Tuning a minibinder against an archaeal DUF1922 protein

The target is a DUF1922 domain-containing protein from a Candidatus Bathyarchaeota archaeon, possibly just one domain of it: MKKGKGFRKRGLNVTITHIVRCIRCGELLLAKNEQETRTCPYCGNRILIEKTQKVASAQSAYEASVLLRKMKEETAARKNLTADRGS

The starting design is a 69-residue helical minibinder: SNNSSTVDEVIMIGIEIILMYDEENGLSRRVFRRAIQEVTKIAKENAGKSFEETIKLVIEAIEEIIKNQ

Predicted starting complex, target first:
């Protein structure tokens, strides 16, 4: 729209979307850049968005969702390899 | 070919999107429940399609529901 250079960020209250890891439980979740805190839906930990390391960032909920899915799959695959070390 | 796995992933990520918007917008209980139902419906109706195609539909539906509250 008026302030977005090259694409439309404004019409949907969607801006930079981060993927962050909850330090208490290790789960990955989405968080908006504009918010100061996010409550982890998995363990209830309050996450300070500004202070938390962003594992990834994207310019849309769509892009962040695609990345988040991939990261959750990679994490699950790593745990299976570690747990399934049999030979 | 993992239709069940893709459905589960769409629902999981769709719920994450709803929760993110709830933090931002403060969704009413009715809107929240409707969004969950719609994500589940879309995921099941689009089993066999790619995650990317389906999650795009999910996001559009969530945003429409929020817009109309």
């Amino acid at each position: 729209m008026k302030k977005g250079k090259g694409f439309r960020k404004r019409g949907l209250n969607v801006t930079i979307t981060h993927i962050v890891r909850c330090i208490r439980c290790g789960e990955l979740l989405l968080a908006k850049n504009e918010q100061e805190t996010r409550t982890c839906p998995y363990c209830g930990n309050r996450i300070l968005i500004e202070k938390t390391q962003k594992v990834a960032s994207a310019q849309s909920a769509y892009e962040a969702s695609v990345l988040l899915r991939k990261m959750k799959e990679e994490t699950a695959a790593r745990k299976n390899l570690t747990a399934d070390r049999g030979s | 070919s993992n239709n069940s796995s893709t459905v589960d992933e769409v629902i999981m990520i769709g719920i994450e999107i709803i929760l993110m918007y709830d933090e931002e917008n403060g969704l009413s209980r009715r809107v929240f429940r409707r969004a969950i139902q719609e994500v589940t419906k879309i995921a099941k109706e689009n089993a066999g399609k790619s995650f990317e195609e389906t999650i795009k539909l999910v996001i559009e539906a969530i945003e429409e529901i929020i817009k109309n509250q």

The target site has two parts. A helical face carries Tyr62, Ser65, Val66, Leu68, Arg69 and Glu73, while neighboring strands and loops present Leu30, Lys32, Arg38, Thr39, Pro41 and Tyr42. The binder's first helix spans both parts, and its third rests on the helical face.

Every structure and effect described here is computationally predicted rather than measured. Each trial modifies the baseline, meaning the best design so far.

The first trial pairs I13S with K56E, and the variant's predicted binding underperforms the starting design. The binder's Ile13 nestles among the target's Ser65, Leu68, Arg69 and Lys72, whereas the small, polar serine finds no lasting partner. Position 56 touches target Tyr62 either way, so lost packing at 13 is the likelier cause, though the substitutions are not separated.

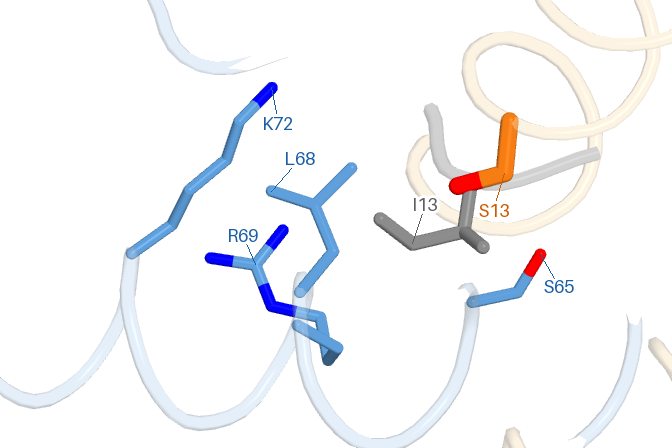
I13S beside target Ser65, Leu68, Arg69 and Lys72, with the old side chain gray, the new one orange and target residues blue. Here and below, any dashes link polar atoms that lie close in one sampled model; the description keeps to bonds found in a majority of the models.

Here's the takeaway for E9Q: predicted binding improves. The binder's Glu9 forms a salt bridge with target Arg69 but also sits near the negative Glu73. Neutral glutamine hydrogen-bonds to both, which probably relieves repulsion while keeping a polar link. E9Q joins the baseline.

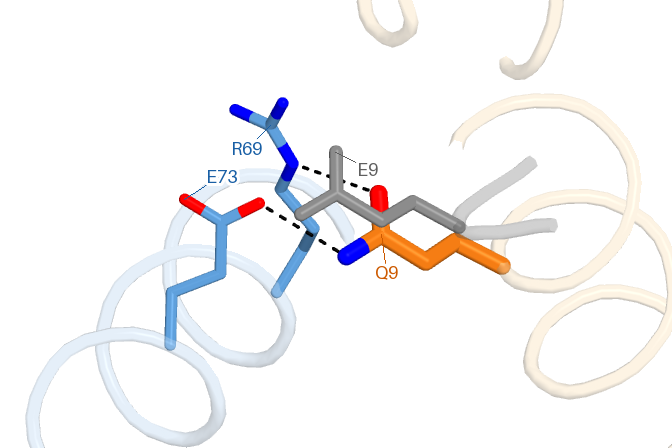
E9Q with target Arg69 and Glu73.

The model estimates that E23V diminishes binding. On the binder's first helix, Glu23 makes a salt bridge with target Arg38 and hydrogen bonds to Thr39, including its backbone. Valine's side chain can do neither and only leans on target Gln35, apparently a poor trade.

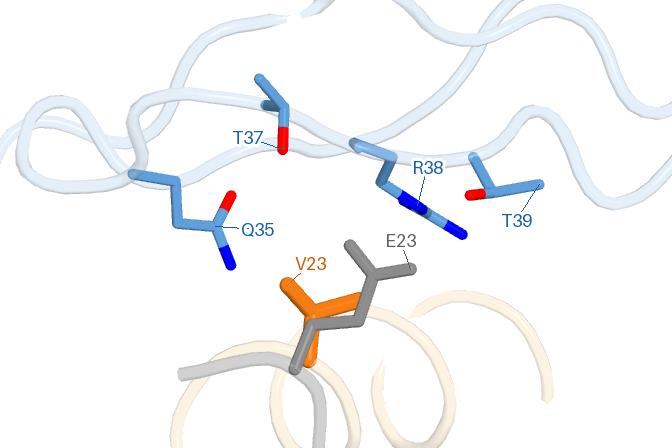
E23V with target Gln35, Thr37, Arg38 and Thr39.

Q9R is predicted to be detrimental to binding, relative to the baseline. The hydrogen bonds to target Arg69 and Glu73 disappear, and a positive charge now lies against Arg69. Either charge at binder position 9 seems to meet an unfriendly neighbor.

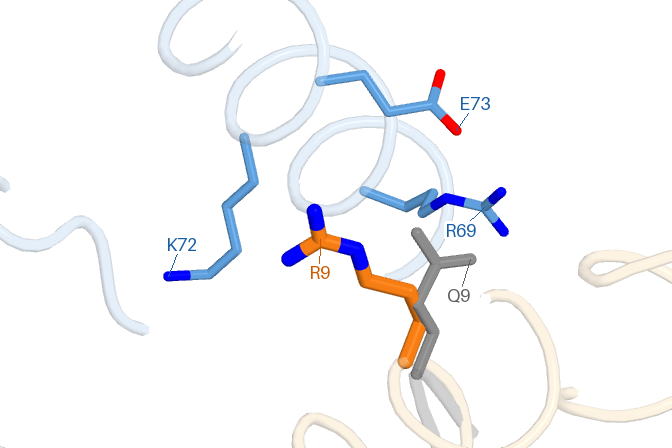
Q9R with target Arg69, Lys72 and Glu73.

The computed binding verdict on E16P with E52Q: worsened. Binder Pro16 touches target Leu30 and Leu68 but gives up glutamate's hydrogen bond to Tyr42. Proline may also distort the first helix, which would fit binder Glu23 losing its bonds to target Thr39. On the third helix, position 52 shifts from target Val66 to Tyr62 and may share the blame.

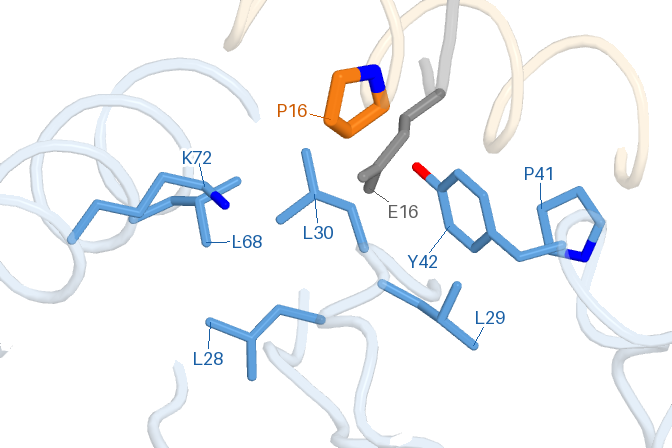
E16P among target residues including Leu30, Pro41, Tyr42 and Leu68.

With E24G and I55T, modelled binding parallels the baseline, which stays unchanged. Glycine removes a salt bridge to target Lys32 along with an unfavorable approach to Glu34, and those effects may cancel. Threonine at binder position 55 still touches target Tyr62.

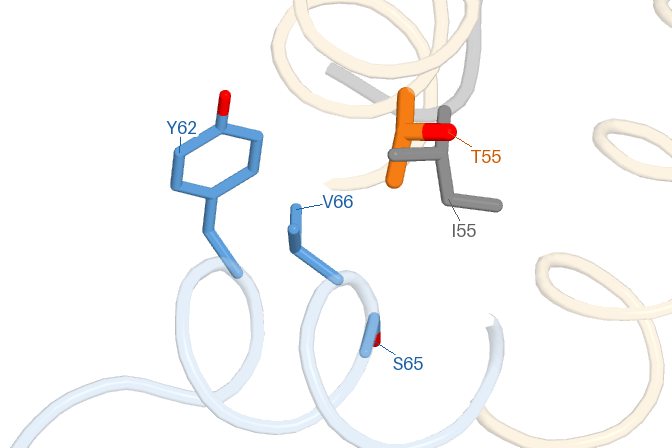
I55T with target Tyr62, Ser65 and Val66.

For E16D with V58A, the takeaway is that predicted binding improves. The binder's Glu16 lies against target Pro41 and Tyr42. Aspartate, one carbon shorter, instead settles against target Leu29 and Leu30, hydrogen-bonds to the Leu30 backbone and forms a salt bridge with Arg38. Binder position 58 has no stable target contact before or after, so aspartate offers the visible explanation, although an indirect effect of alanine remains possible. Both substitutions carry forward.

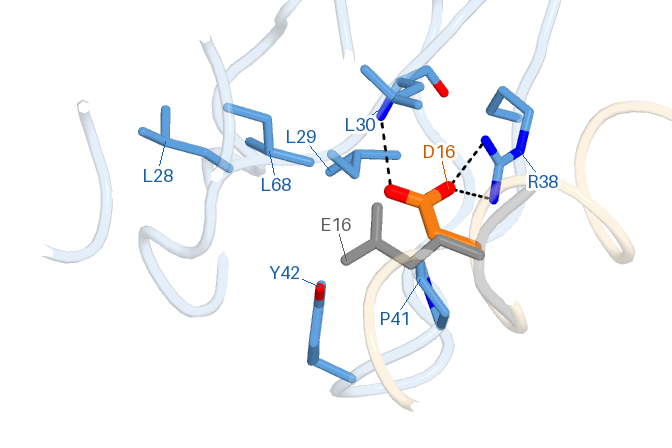
E16D among target residues including Leu29, Leu30, Arg38 and Tyr42.

The model estimates that M12Y with I13S greatly diminishes binding. The binder's Met12 touches target Tyr42 and Lys72, and its Ile13 covers target Ser65, Leu68 and Arg69. Neither replacement holds a contact, so the first helix loses two adjacent hydrophobic supports at once.

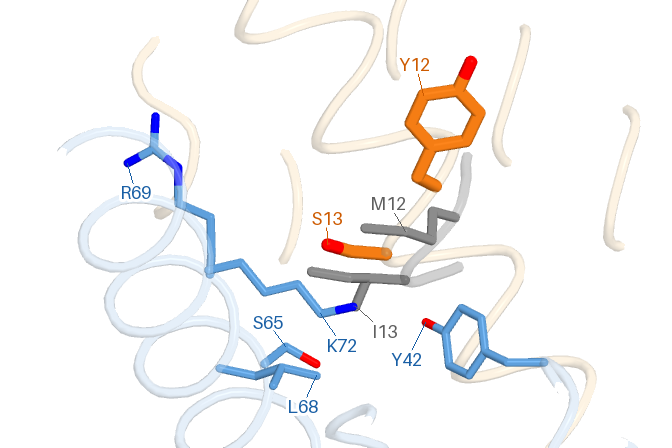
M12Y and I13S with target Tyr42, Ser65, Leu68, Arg69 and Lys72.

E23D with A35L is expected to be neutral for binding, and neither is kept. Aspartate retains the salt bridge to target Arg38 and the bond to the Thr39 backbone, which may be the essential features of this position. Residue 35, on the binder's second helix, engages the target in neither form.

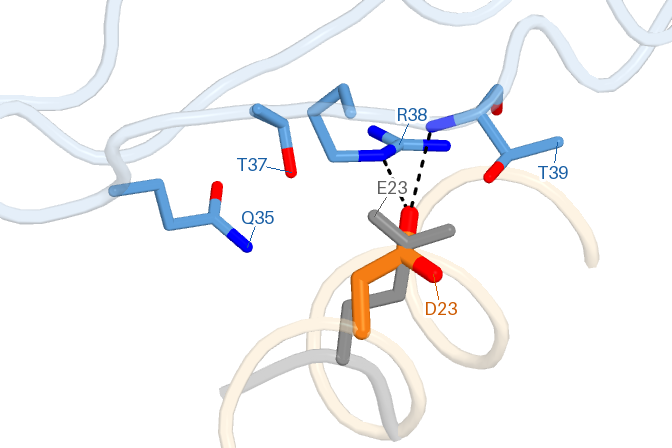
E23D with target Gln35, Thr37, Arg38 and Thr39.

The predicted binding verdict on F51Q: much worse. On the binder's third helix, Phe51 spreads its ring over target Ser65, Val66 and Arg69. With glutamine, the binder can no longer be placed reliably on the target. This lone substitution suggests that the large nonpolar ring anchors the interface, supports the binder's fold, or both.

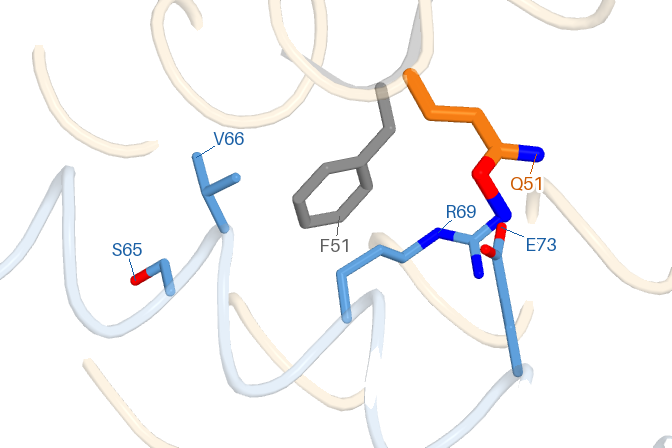
F51Q with target Ser65, Val66, Arg69 and Glu73.

The variant carrying M20I and I55T falls far below the baseline in predicted binding, and its position on the target is uncertain. The binder's Met20 normally reaches target Leu30, Ala31, Lys32 and Arg38, a fit that shorter, branched isoleucine may be unable to copy. I55T, beside target Tyr62, is tolerated in an earlier pairing, so suspicion falls mainly on M20I.

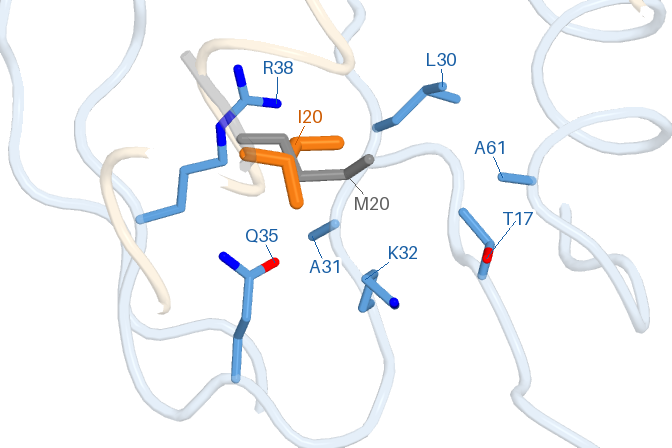
M20I among target residues including Leu30, Ala31, Lys32 and Arg38.

Here's the takeaway for E23D with I59V: computed binding holds steady, and the baseline stands. Aspartate again keeps its links to target Arg38 and the Thr39 backbone. Valine at binder position 59 is smaller than isoleucine but still reaches target Tyr62.

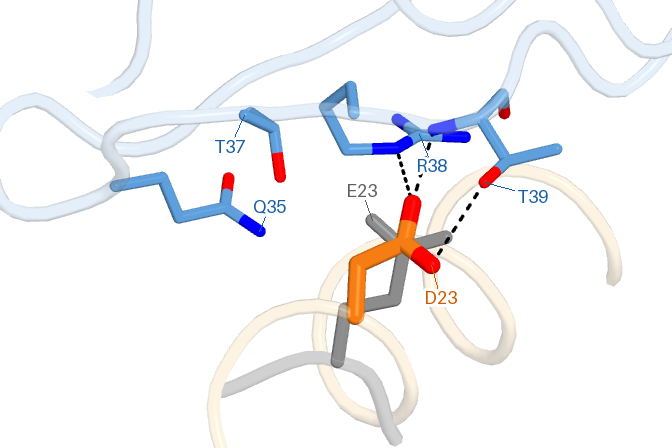
E23D beside target Arg38 and Thr39, with Gln35 and Thr37 also drawn.

By the model's estimate, I17K with I55M sharply diminishes binding. The binder's Ile17 rests on target Leu30, and its Ile55 on target Tyr62. Putting a charged lysine against leucine is plausibly costly, but the variant yields no trustworthy arrangement, so its contacts cannot settle which substitution is responsible.

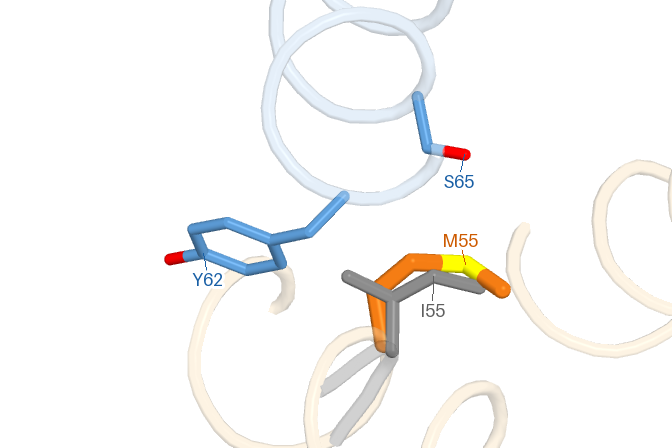
I55M, overlaid on the baseline's pose, with target Tyr62 and Ser65.

I17M with L19M is predicted to be beneficial for binding. Binder position 17 keeps its contact with target Leu30 and adds Ala61, while position 19 keeps target Pro41 and adds Thr39. Long, flexible methionines seem to extend the packing without introducing charge. Their contributions are not separated, and both enter the baseline.

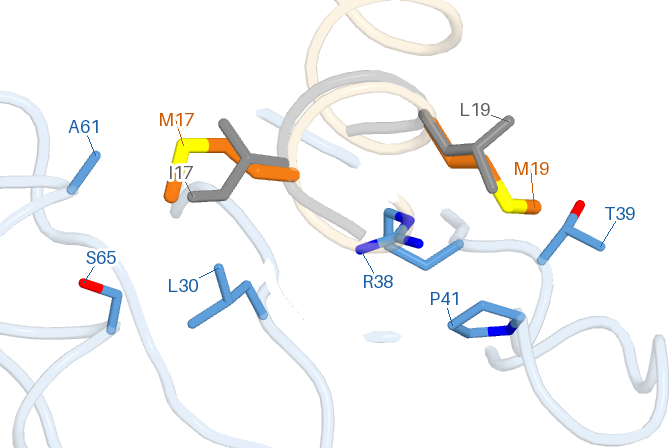
I17M and L19M among target residues including Leu30, Thr39, Pro41 and Ala61.

The modelled binding verdict on I13A with E24I: much worse. Alanine loses the hold on target Ser65, Leu68 and Arg69, and nearby binder residues Gln9, Met12 and Asp16 each shed a contact. Isoleucine at 24 trades the salt bridge with target Lys32 for packing against Lys32 and Gln35. The result fits the earlier losses on shrinking Ile13, though E24I may contribute.

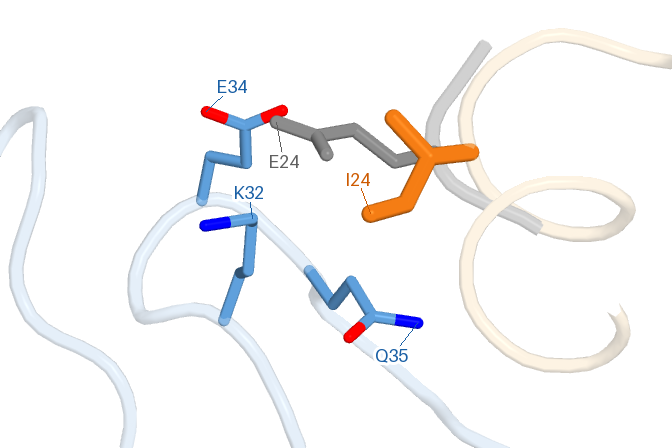
E24I with target Lys32, Glu34 and Gln35.

With I55L and K56R, predicted binding underperforms the baseline. Both binder positions still touch target Tyr62, and leucine also reaches Ser65 and Val66. The binder's Phe51 loses those same two partners, however, so the added packing may come at the expense of a more valuable contact.

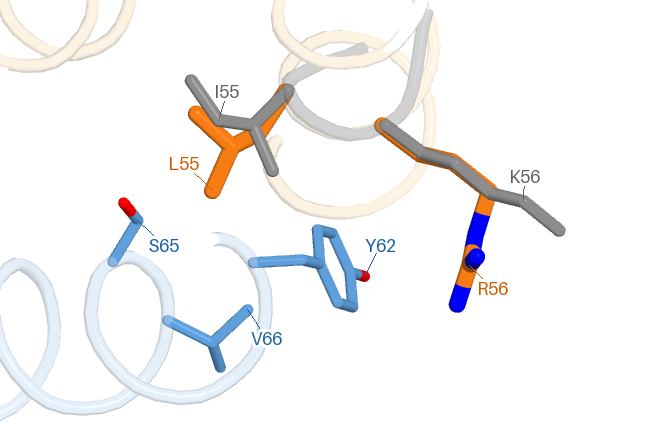
I55L and K56R with target Tyr62, Ser65 and Val66.

The takeaway for E24Q with I55F is that predicted binding holds steady, so neither is adopted. Glutamine gives up both the attraction to target Lys32 and the repulsion from Glu34, resting on Gln35 instead. Phenylalanine keeps target Tyr62 and adds Ser65 without costing binder Phe51 any contacts, yet the pair brings no clear gain.

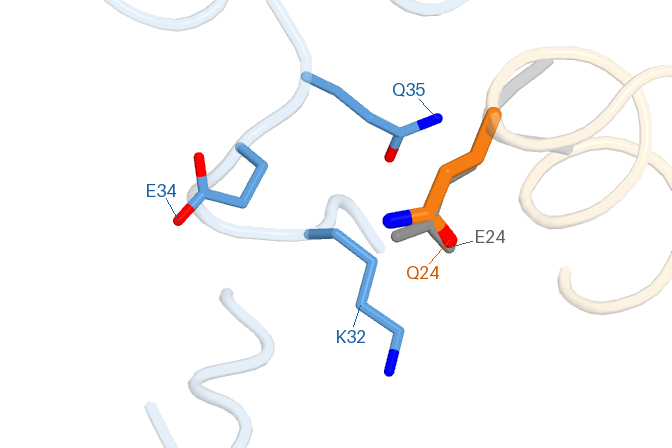
E24Q with target Lys32, Glu34 and Gln35.

The best design carries E9Q, E16D, I17M, L19M and V58A. Its interface is confidently modelled, and its predicted binding is far better than the starting design's.

Its sequence is: SNNSSTVDQVIMIGIDMIMMYDEENGLSRRVFRRAIQEVTKIAKENAGKSFEETIKLAIEAIEEIIKNQ

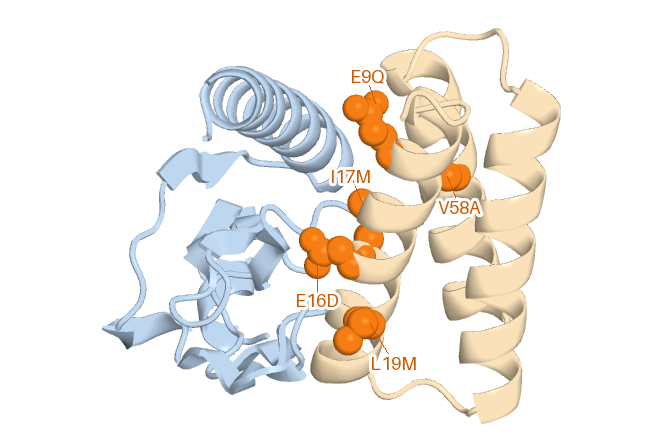
The final complex, with the target pale blue, the binder pale orange and side chains that differ from the start as orange spheres.

Against this target, the predictions favor a hydrophobic center with carefully placed polar groups. On the binder, Ile13 and Phe51 cover the target's helical face, while methionines at 12, 17, 19 and 20 lie mainly against its strands and loops. Position 9 does best with neutral glutamine between target Arg69 and Glu73. Aspartate at 16 and either acidic residue at 23 can pair with target Arg38 while hydrogen-bonding to the target backbone.

Binder positions 24, 55 and 59 look more forgiving, although they change only in pairs and some of those pairs fare poorly. The predictions argue against a charge at 9 or valine at 23, and strongly against glutamine at 51. With the caution due to paired substitutions, they also discourage small residues at 13, proline at 16, lysine at 17, isoleucine at 20 and neighbors that displace Phe51.